# Designing an antibody Fv against an acyl carrier protein

The target is an acyl carrier protein from Yinghuangia, or possibly one domain of it. The site covers the helix from V49 to Y56, the following loop through P62, and nearby residues from both ends of the chain.

Target sequence: MNAPFGYEELSSLMKATAGIAADPLEMAANPESSFADFGLDSLGLMAIVAEIEHNYGTPLGPDAENRKSPREFVELVNSQLTSGV

Starting Fv: VH: EVQLQQSGPELVKPGASVKMSCKASGYTFTDHLMHWNKQSHGKSLEWIGYIEPQRGSTGYNHKFKGKATLTVDKSSSTAYMDVRTLTSEDSAVYYCGRSSREGIDYWGQGTTLTVSS VL: DVLMTQTPLSLPVSLGDQASISCRSSQTLSNPFVDAPLEWYLQKPGQSPKLLIYKASNRFSGVPDRFSGSGSGTDFTLKISRVEAEDLGVYYCFQNLKIPDTFGGGTKLEIK

Folding the sequences together gives this model.
């Protein structure tokens, strides 16, 4: 998993794991929106977390599934990608 | 130094279960996934699954669902694999391995399981 | 499941030879956020596997530069420019894009 992780990567995961077509430009333009506003429920978010962890090779940490917005989630993932610096 | 110390060899009868362990040291246990792989004598490696140690979430090869169960004990930095309803097909060496961004970078020494009547 | 097909199954060499091992996946190994999740492992006799190459072409720490990986999509190659005795063993390719993660069948590098 390469840094920076962005809304294009998140949109691809949402489609691949949950079948949700979410426009990355719309997510970027609406930073207050929740995953629920895009149709992603908590099970779908857990599936995205698991997919990232599997591909990344390491855990995202205990709070990953609690980030209810795309913005918060993207920030969390990027903080994990840079935390070993 | 990173080490994965696996439990010793097991000789068991068909129908039994076995629980083998993989004790991690030299790193923060919850910072890496733990993978398990099977290698039957003279054959290729076969991926069983992984466990994420903070939440205990798992991903399994469908061929091993119901056969193998992965767990962890965070307080002892130990991963476990329980293999149930043993048959001779389960005779193999089983490896644990932690993952990083670069792949499975450290492997245990293997646990030999022999299922014999 | 993603099938990983390695050729050859056995590769007899003399020390100092070049060696080339092929791995072909039944599906393209890419997605928008992970480049070529293809790894190479060496298992020496009586030992656990060791990571050699990740992301198709990156050498893991401590791996000599005589090892090189290349390829993308479905076709991947591991090359050893000058085989040494310590290189003997079974080489496996491995994909971790899609569960189940899968190994190739192995290529045994051995002395003629």
């Amino acid at each position: 998993m390469n840094a920076p992780f962005g809304y294009e990567e998140l949109s691809s995961l949402m489609k691949a794991t949950a079948g949700i077509a979410a426009d990355p430009l719309e997510m970027a333009a609406n930073p207050e929106s929740s995953f629920a506003d895009f149709g992603l429920d908590s099970l779908g978010l857990m599936a995205i977390v698991a997919e990232i962890e599997h591909n990344y090779g390491t855990p995202l940490g205990p709070d990953a599934e609690n980030r209810k917005s795309p913005r918060e989630f993207v920030e969390l993932v990027n903080s994990q990608l840079t935390s070993g610096v | 130094e990173v080490q994965l110390q696996q439990s010793g060899p097991e000789l068991v009868k068909p129908g039994a279960s076995v629980k083998m362990s993989c004790k991690a040291s030299g790193y923060t246990f919850t910072d890496h996934l733990m993978h398990w792989n099977k290698q039957s004598h003279g054959k290729s490696l076969e991926w069983i699954g992984y466990i994420e140690p903070q939440r205990g979430s798992t991903g399994y090869n469908h061929k091993f669902k119901g056969k193998a169960t992965l767990t962890v004990d965070k307080s002892s930095s130990t991963a476990y694999m329980d293999v149930r309803t043993l048959t001779s097909e389960d005779s193999a060496v089983y490896y644990c391995g932690r993952s990083s961004r670069e792949g499975i970078d450290y492997w245990g020494q293997g646990t030999t399981l022999t299922v014999s009547s | 499941d993603v099938l990983m097909t390695q050729t050859p199954l056995s590769l007899p060499v003399s020390l100092g030879d070049q060696a080339s091992i092929s791995c072909r996946s039944s599906q393209t190994l890419s997605n928008p956020f992970v480049d070529a999740p293809l790894e190479w492992y060496l298992q020496k006799p009586g030992q656990s596997p060791k990571l050699l190459i990740y992301k198709a072409s990156n050498r893991f720490s401590g791996v000599p530069d005589r090892f090189s990986g290349s390829g993308s999509g479905t076709d991947f190659t591991l090359k050893i420019s000058r085989v040494e005795a310590e290189d003997l063993g079974v080489y496996y390719c491995f994909q971790n894009l899609k569960i189940p993660d899968t190994f190739g069948g192995g290529t045994k590098l051995e002395i003629k």

Residues are numbered sequentially along each chain, without an antibody numbering scheme. All structures and outcomes here are computed, and none is measured in the lab. Each trial is compared with the parent sequence, the best design up to that point.

## Trial 1: heavy-chain R55M/S57A/S99R

With heavy-chain R55M/S57A/S99R, the modelled interaction gets much weaker. In the parent, R55 forms salt bridges with target E53 and E65, S57 grazes target E53, and S99 hydrogen-bonds to the backbone of target G57. The variant has no reliable pose. Lost charge pairing or a crowding arginine could be responsible, but the changes cannot be separated.

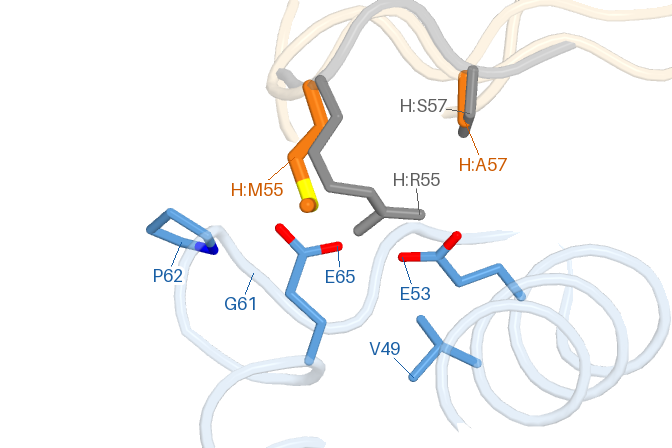
Heavy-chain R55M/S57A overlaid on the parent pose near target E53 and E65, with old side chains gray, new ones orange and target residues blue. Throughout, dashed lines are the polar contacts of just the one model drawn; some don't hold up in repeat predictions, and the text doesn't count them.

## Trial 2: heavy-chain L33Y

Heavy-chain L33Y comes out far behind in the prediction. The CDR-H1 leucine lies against target G57, T58 and P59, while the tyrosine variant cannot be placed with confidence. A rigid ring may be too bulky so close to the target's backbone.

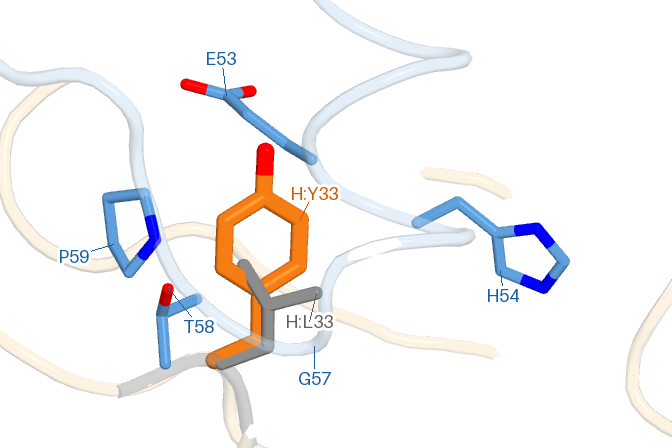
Heavy-chain L33Y overlaid on the parent pose beside target G57, T58 and P59.

## Trial 3: light-chain P32V/L97E/D101T

The predicted effect of light-chain P32V/L97E/D101T is strongly negative. Originally P32 rests on target S12, L97 brushes target H54 and N55, and D101 hydrogen-bonds to that histidine. No dependable pose remains. Freeing the proline's backbone, adding a charge and removing the carboxylate are all possible causes.

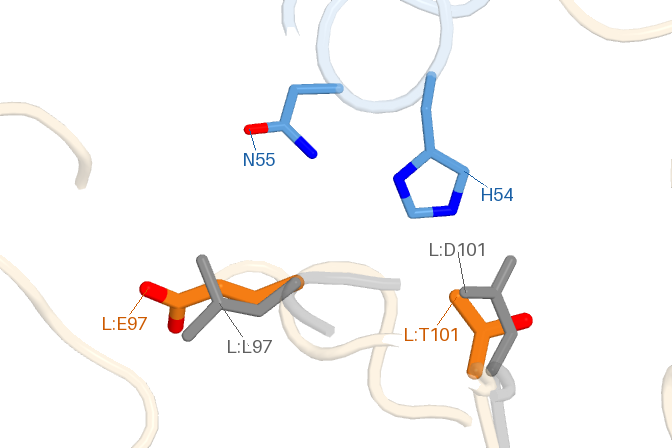
Light-chain L97E/D101T overlaid on the parent pose near target H54 and N55.

## Trial 4: heavy-chain L33I and light-chain F33L/V34A

Heavy-chain L33I with light-chain F33L/V34A is expected to hurt. All three positions provide packing: heavy-chain L33 on target G57 to P59, light-chain F33 on target M1, E9, L13 and N55, and light-chain V34 on target N55. The variant's placement is uncertain, so the loss cannot be traced to one contact.

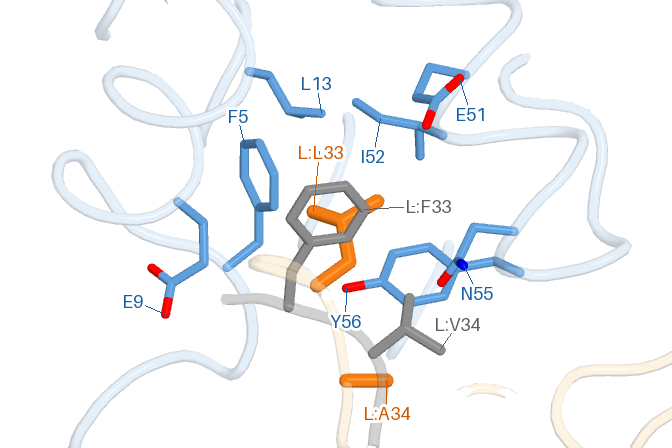
Light-chain F33L/V34A near target F5, L13, I52 and N55.

## Trial 5: heavy-chain Y50L

Heavy-chain Y50L makes the modelled interaction much weaker. The CDR-H2 tyrosine packs against target H54, and with leucine the Fv finds no convincing pose. The histidine probably benefits from a broad aromatic face that leucine cannot supply.

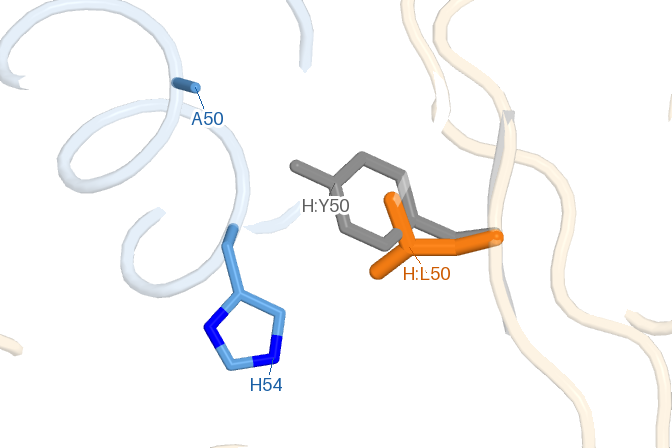
Heavy-chain Y50L overlaid on the parent pose near target A50 and H54.

## Trial 6: heavy-chain R101I

Heavy-chain R101I comes out about level in the prediction, and arginine stays. In CDR-H3, it lies along target Y56 and L81 and hydrogen-bonds to the L81 backbone. Isoleucine gives up L81, but contacts target Y56, T58, G84 and V85, with a backbone-to-backbone hydrogen bond to Y56. The gains and losses seem to cancel.

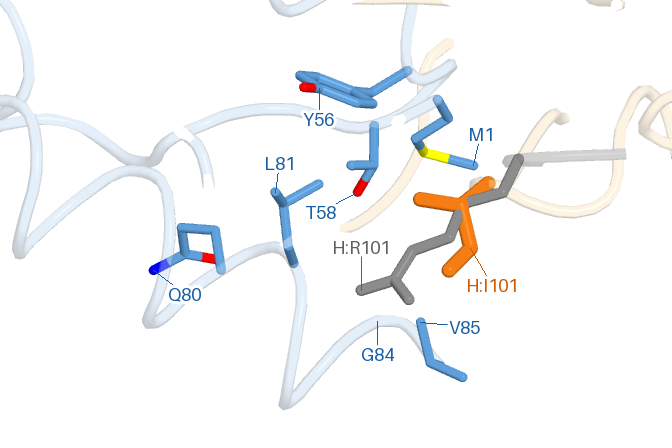
Heavy-chain R101I among target Y56, T58, L81, G84 and V85.

## Trial 7: light-chain I99S

For light-chain I99S, the predicted effect is negative. This CDR-L3 isoleucine also leans on target H54, and the serine variant has no trustworthy pose. A small polar side chain presumably covers too little of the ring.

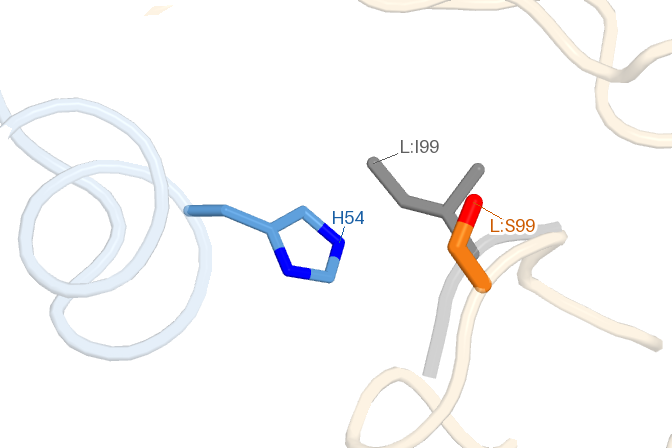
Light-chain I99S overlaid on the parent pose beside target H54.

## Trial 8: heavy-chain S99L and light-chain L97V/I99H

Heavy-chain S99L with light-chain L97V/I99H falls far behind in the prediction. It removes the serine hydroxyl next to target G57 and alters two side chains beside target H54, leaving the pose unresolved. Both variants that enlarge heavy-chain S99 fare badly, although each carries other changes.

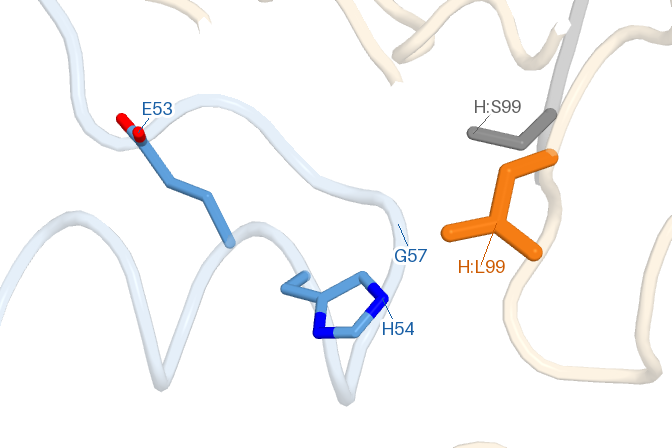
Heavy-chain S99L near target E53, H54 and G57.

## Trial 9: heavy-chain L33F

Heavy-chain L33F is expected to hurt badly. As with tyrosine, the leucine's fit against target G57 to P59 gives way to an uncertain pose. Phenylalanine has no hydroxyl, so the ring itself is the likely problem.

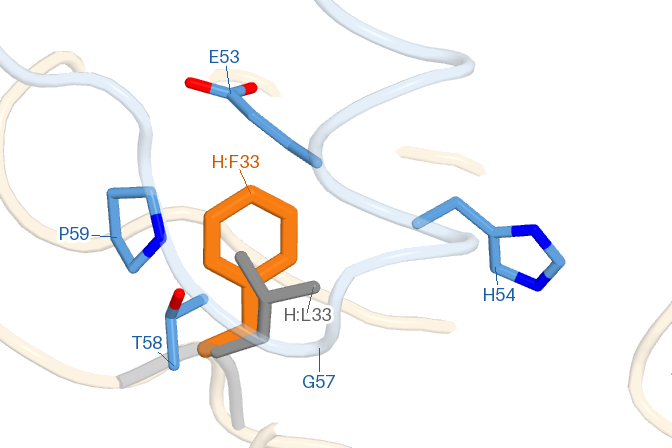
Heavy-chain L33F overlaid on the parent pose beside target G57, T58 and P59.

## Trial 10: heavy-chain R101F

Heavy-chain R101F leaves the modelled interaction essentially unchanged and is not kept. The arginine's packing on target Y56 and L81 and its bond to L81 disappear, replaced by a backbone-to-backbone hydrogen bond with Y56. Three quite different side chains perform alike, suggesting a tolerant position.

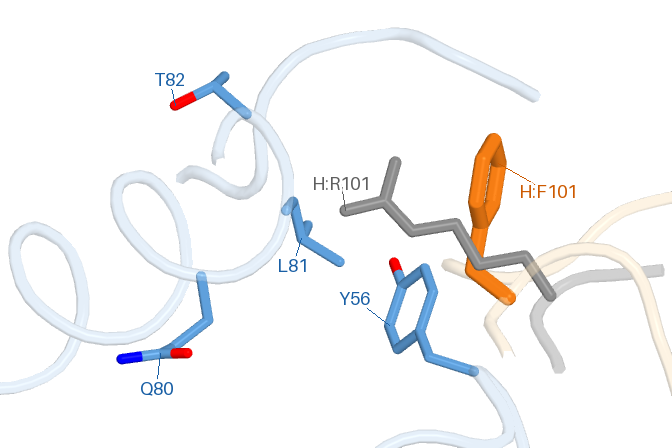
Heavy-chain R101F near target Y56, Q80 and L81.

## Trial 11: light-chain D101E

Light-chain D101E has a strongly negative predicted effect. The aspartate both packs against and hydrogen-bonds to target H54, whereas glutamate yields no credible pose. The charge is the same, so the extra methylene probably puts the carboxylate in the wrong place.

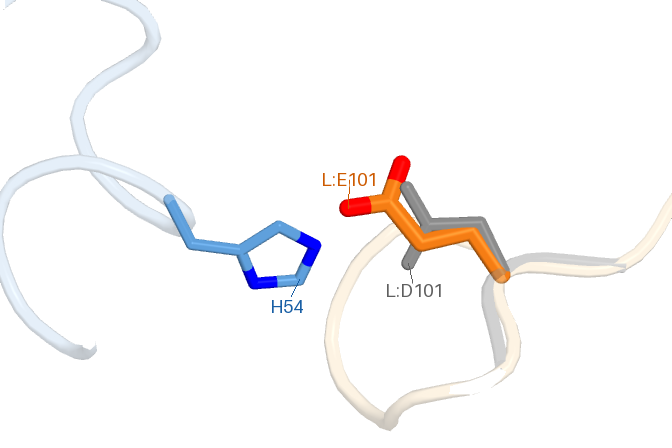
Light-chain D101E overlaid on the parent pose beside target H54.

## Trial 12: light-chain F33L

With light-chain F33L alone, the modelled interaction gets stronger, and this becomes the parent sequence. The phenylalanine in CDR-L1 touches target M1, E9, L13 and N55. Leucine keeps L13 and N55 and reaches target F5 and I52, apparently settling further into a hydrophobic recess. The loss in trial 4 therefore points to the accompanying changes, or to the combination.

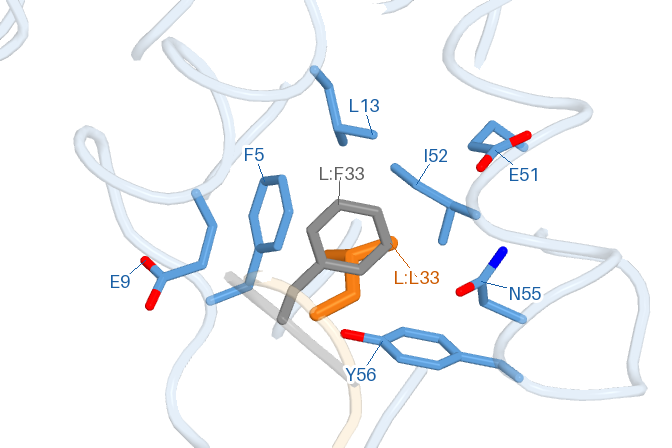
Light-chain F33L among target F5, L13, I52 and N55.

## Trial 13: heavy-chain D31K/H32F and light-chain L33Y

Heavy-chain D31K/H32F with light-chain L33Y comes out behind in the prediction. Both heavy-chain positions only skim the target near P59, before and after. The tyrosine gives up target F5, I52 and N55, lying against M1, E9, S12 and L13 and hydrogen-bonding to E51. This resembles the earlier phenylalanine and suggests that rings fit the recess less well, though the heavy-chain changes may contribute.

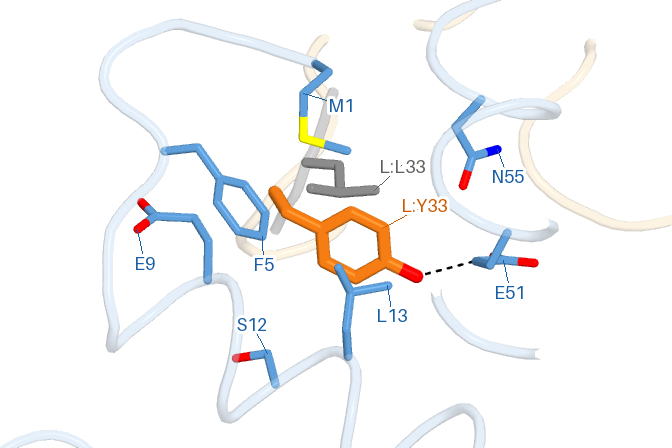
Light-chain L33Y near target M1, E9, S12, L13 and E51.

## Trial 14: light-chain I99P

Light-chain I99P is expected to hurt considerably. Proline still touches target H54, as isoleucine does, but light-chain D101 loses its packing on that histidine. The constrained backbone may shift CDR-L3.

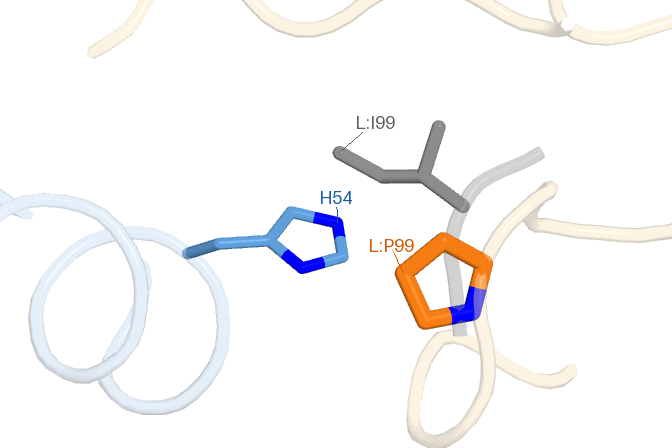
Light-chain I99P beside target H54.

## Trial 15: light-chain I99H

The modelled interaction gets much weaker with light-chain I99H. Histidine keeps the isoleucine's contact with target H54 and even adds a hydrogen bond to it, so the contacts do not explain the loss. Taken with serine and proline, it suggests that this position prefers isoleucine's shape and nonpolar bulk.

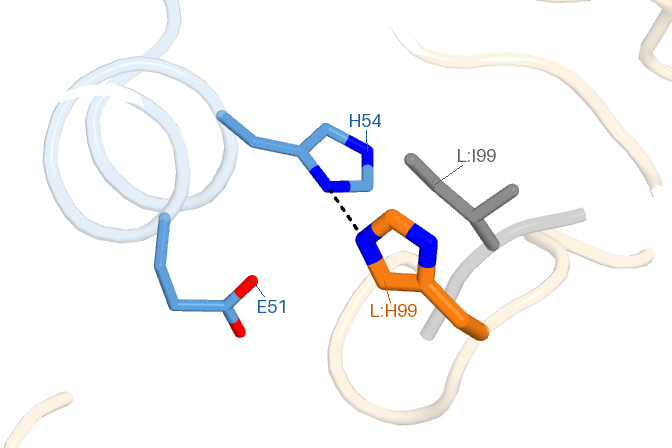
Light-chain I99H near target E51 and H54.

## Trial 16: heavy-chain S100N

Heavy-chain S100N comes out ahead in the prediction and joins the parent sequence. Serine makes only glancing contact with target Y56, G57 and T58. With asparagine, the residue's backbone hydrogen-bonds to the backbone of target G57, and heavy-chain R101 gains packing on target T58. The benefit may therefore come from how CDR-H3 sits, more than from the amide itself.

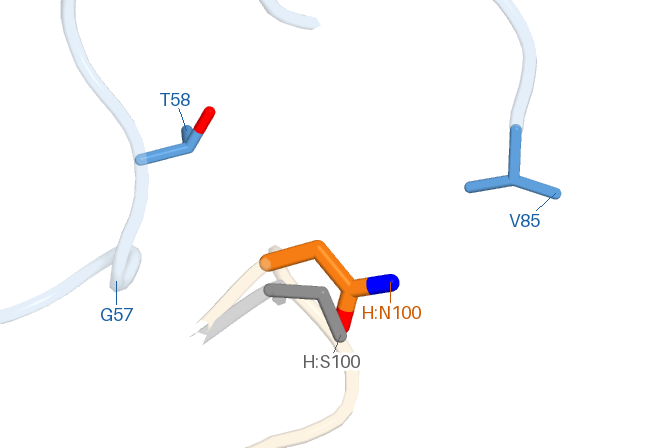
Heavy-chain S100N near target G57, T58 and V85.

## Trial 17: light-chain N31Q

The predicted effect of light-chain N31Q is sharply negative. Asparagine just brushes target N55, and glutamine makes no stable target contact. Light-chain V34 picks up target M1, but light-chain P32 loses target S12, light-chain L33 loses target N55, and heavy-chain R101 loses target T58. The asparagine may help hold CDR-L1 in shape.

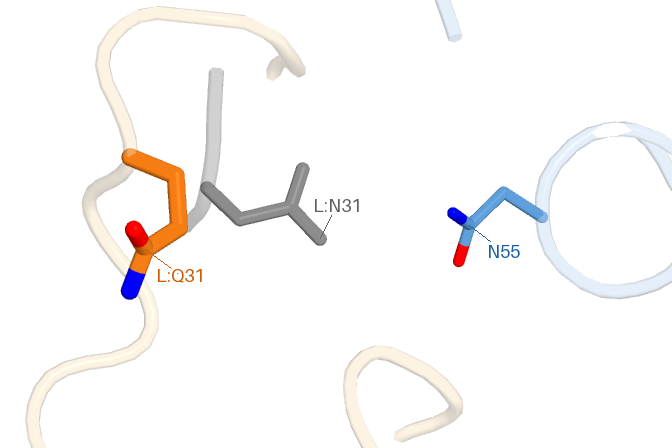
Light-chain N31Q near target N55.

## Trial 18: heavy-chain E52Q and light-chain P37L/N96R

Heavy-chain E52Q with light-chain P37L/N96R is expected to help, and all three changes are kept. Heavy-chain E52 places a negative charge near target E53, whereas glutamine hydrogen-bonds to E53 and still packs on P59. Light-chain L37 reaches target N55, where proline has no steady contact. Light-chain R96 turns a marginal contact into hydrogen bonds with the backbone of target H54 and N55, and its own backbone also bonds to N55. A positive side chain plausibly suits the exposed carbonyls at this helix end.

Elsewhere, heavy-chain L33 gains a backbone hydrogen bond with target G57, and heavy-chain Q54 gains packing on target P59 and G61. Heavy-chain R101 loses target T58, while light-chain L33 and V34 lose target E9 and N55, respectively. No single change can take the credit.

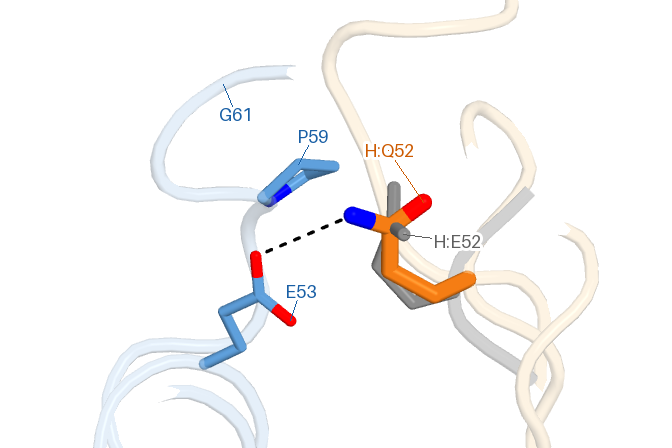
Heavy-chain E52Q near target E53, P59 and G61.

## The final design

The best design carries heavy-chain E52Q/S100N and light-chain F33L/P37L/N96R. It comes out far ahead of the start in the prediction, with a confidently modelled interface.

Final Fv: VH: EVQLQQSGPELVKPGASVKMSCKASGYTFTDHLMHWNKQSHGKSLEWIGYIQPQRGSTGYNHKFKGKATLTVDKSSSTAYMDVRTLTSEDSAVYYCGRSNREGIDYWGQGTTLTVSS VL: DVLMTQTPLSLPVSLGDQASISCRSSQTLSNPLVDALLEWYLQKPGQSPKLLIYKASNRFSGVPDRFSGSGSGTDFTLKISRVEAEDLGVYYCFQRLKIPDTFGGGTKLEIK

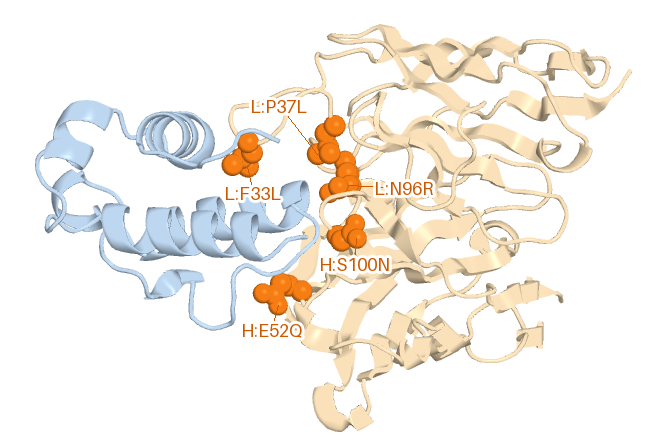
The final complex, with the target pale blue, the Fv pale orange and side chains that differ from the start as orange spheres.

## What this target wants from a binder

The predictions favor a closely fitted enclosure around target H54: an aromatic ring at heavy-chain Y50, a branched aliphatic side chain at light-chain I99 and a short carboxylate at light-chain D101. Every replacement tried at these positions is expected to hurt. Target N55 is met by light-chain N31, L37 and R96, although only the short amide of N31 is tested on its own.

Leucine is favored at position 33 of both chains, with the heavy-chain one against target G57 to P59 and the light-chain one among target F5, L13 and I52. Aromatic rings are best avoided at both. Target G57 offers backbone hydrogen bonds, and the predictions favor asparagine at heavy-chain 100 and, less certainly, a small serine at heavy-chain 99.

Near target E53 and E65, the favored design has positive heavy-chain R55 and neutral heavy-chain Q52, avoiding an acid beside an acid, though neither choice is tested alone. Heavy-chain R101 tolerates hydrophobic replacements. At the closely fitted positions, the predictions warn against assuming that the same charge or an extra hydrogen bond makes up for a different shape.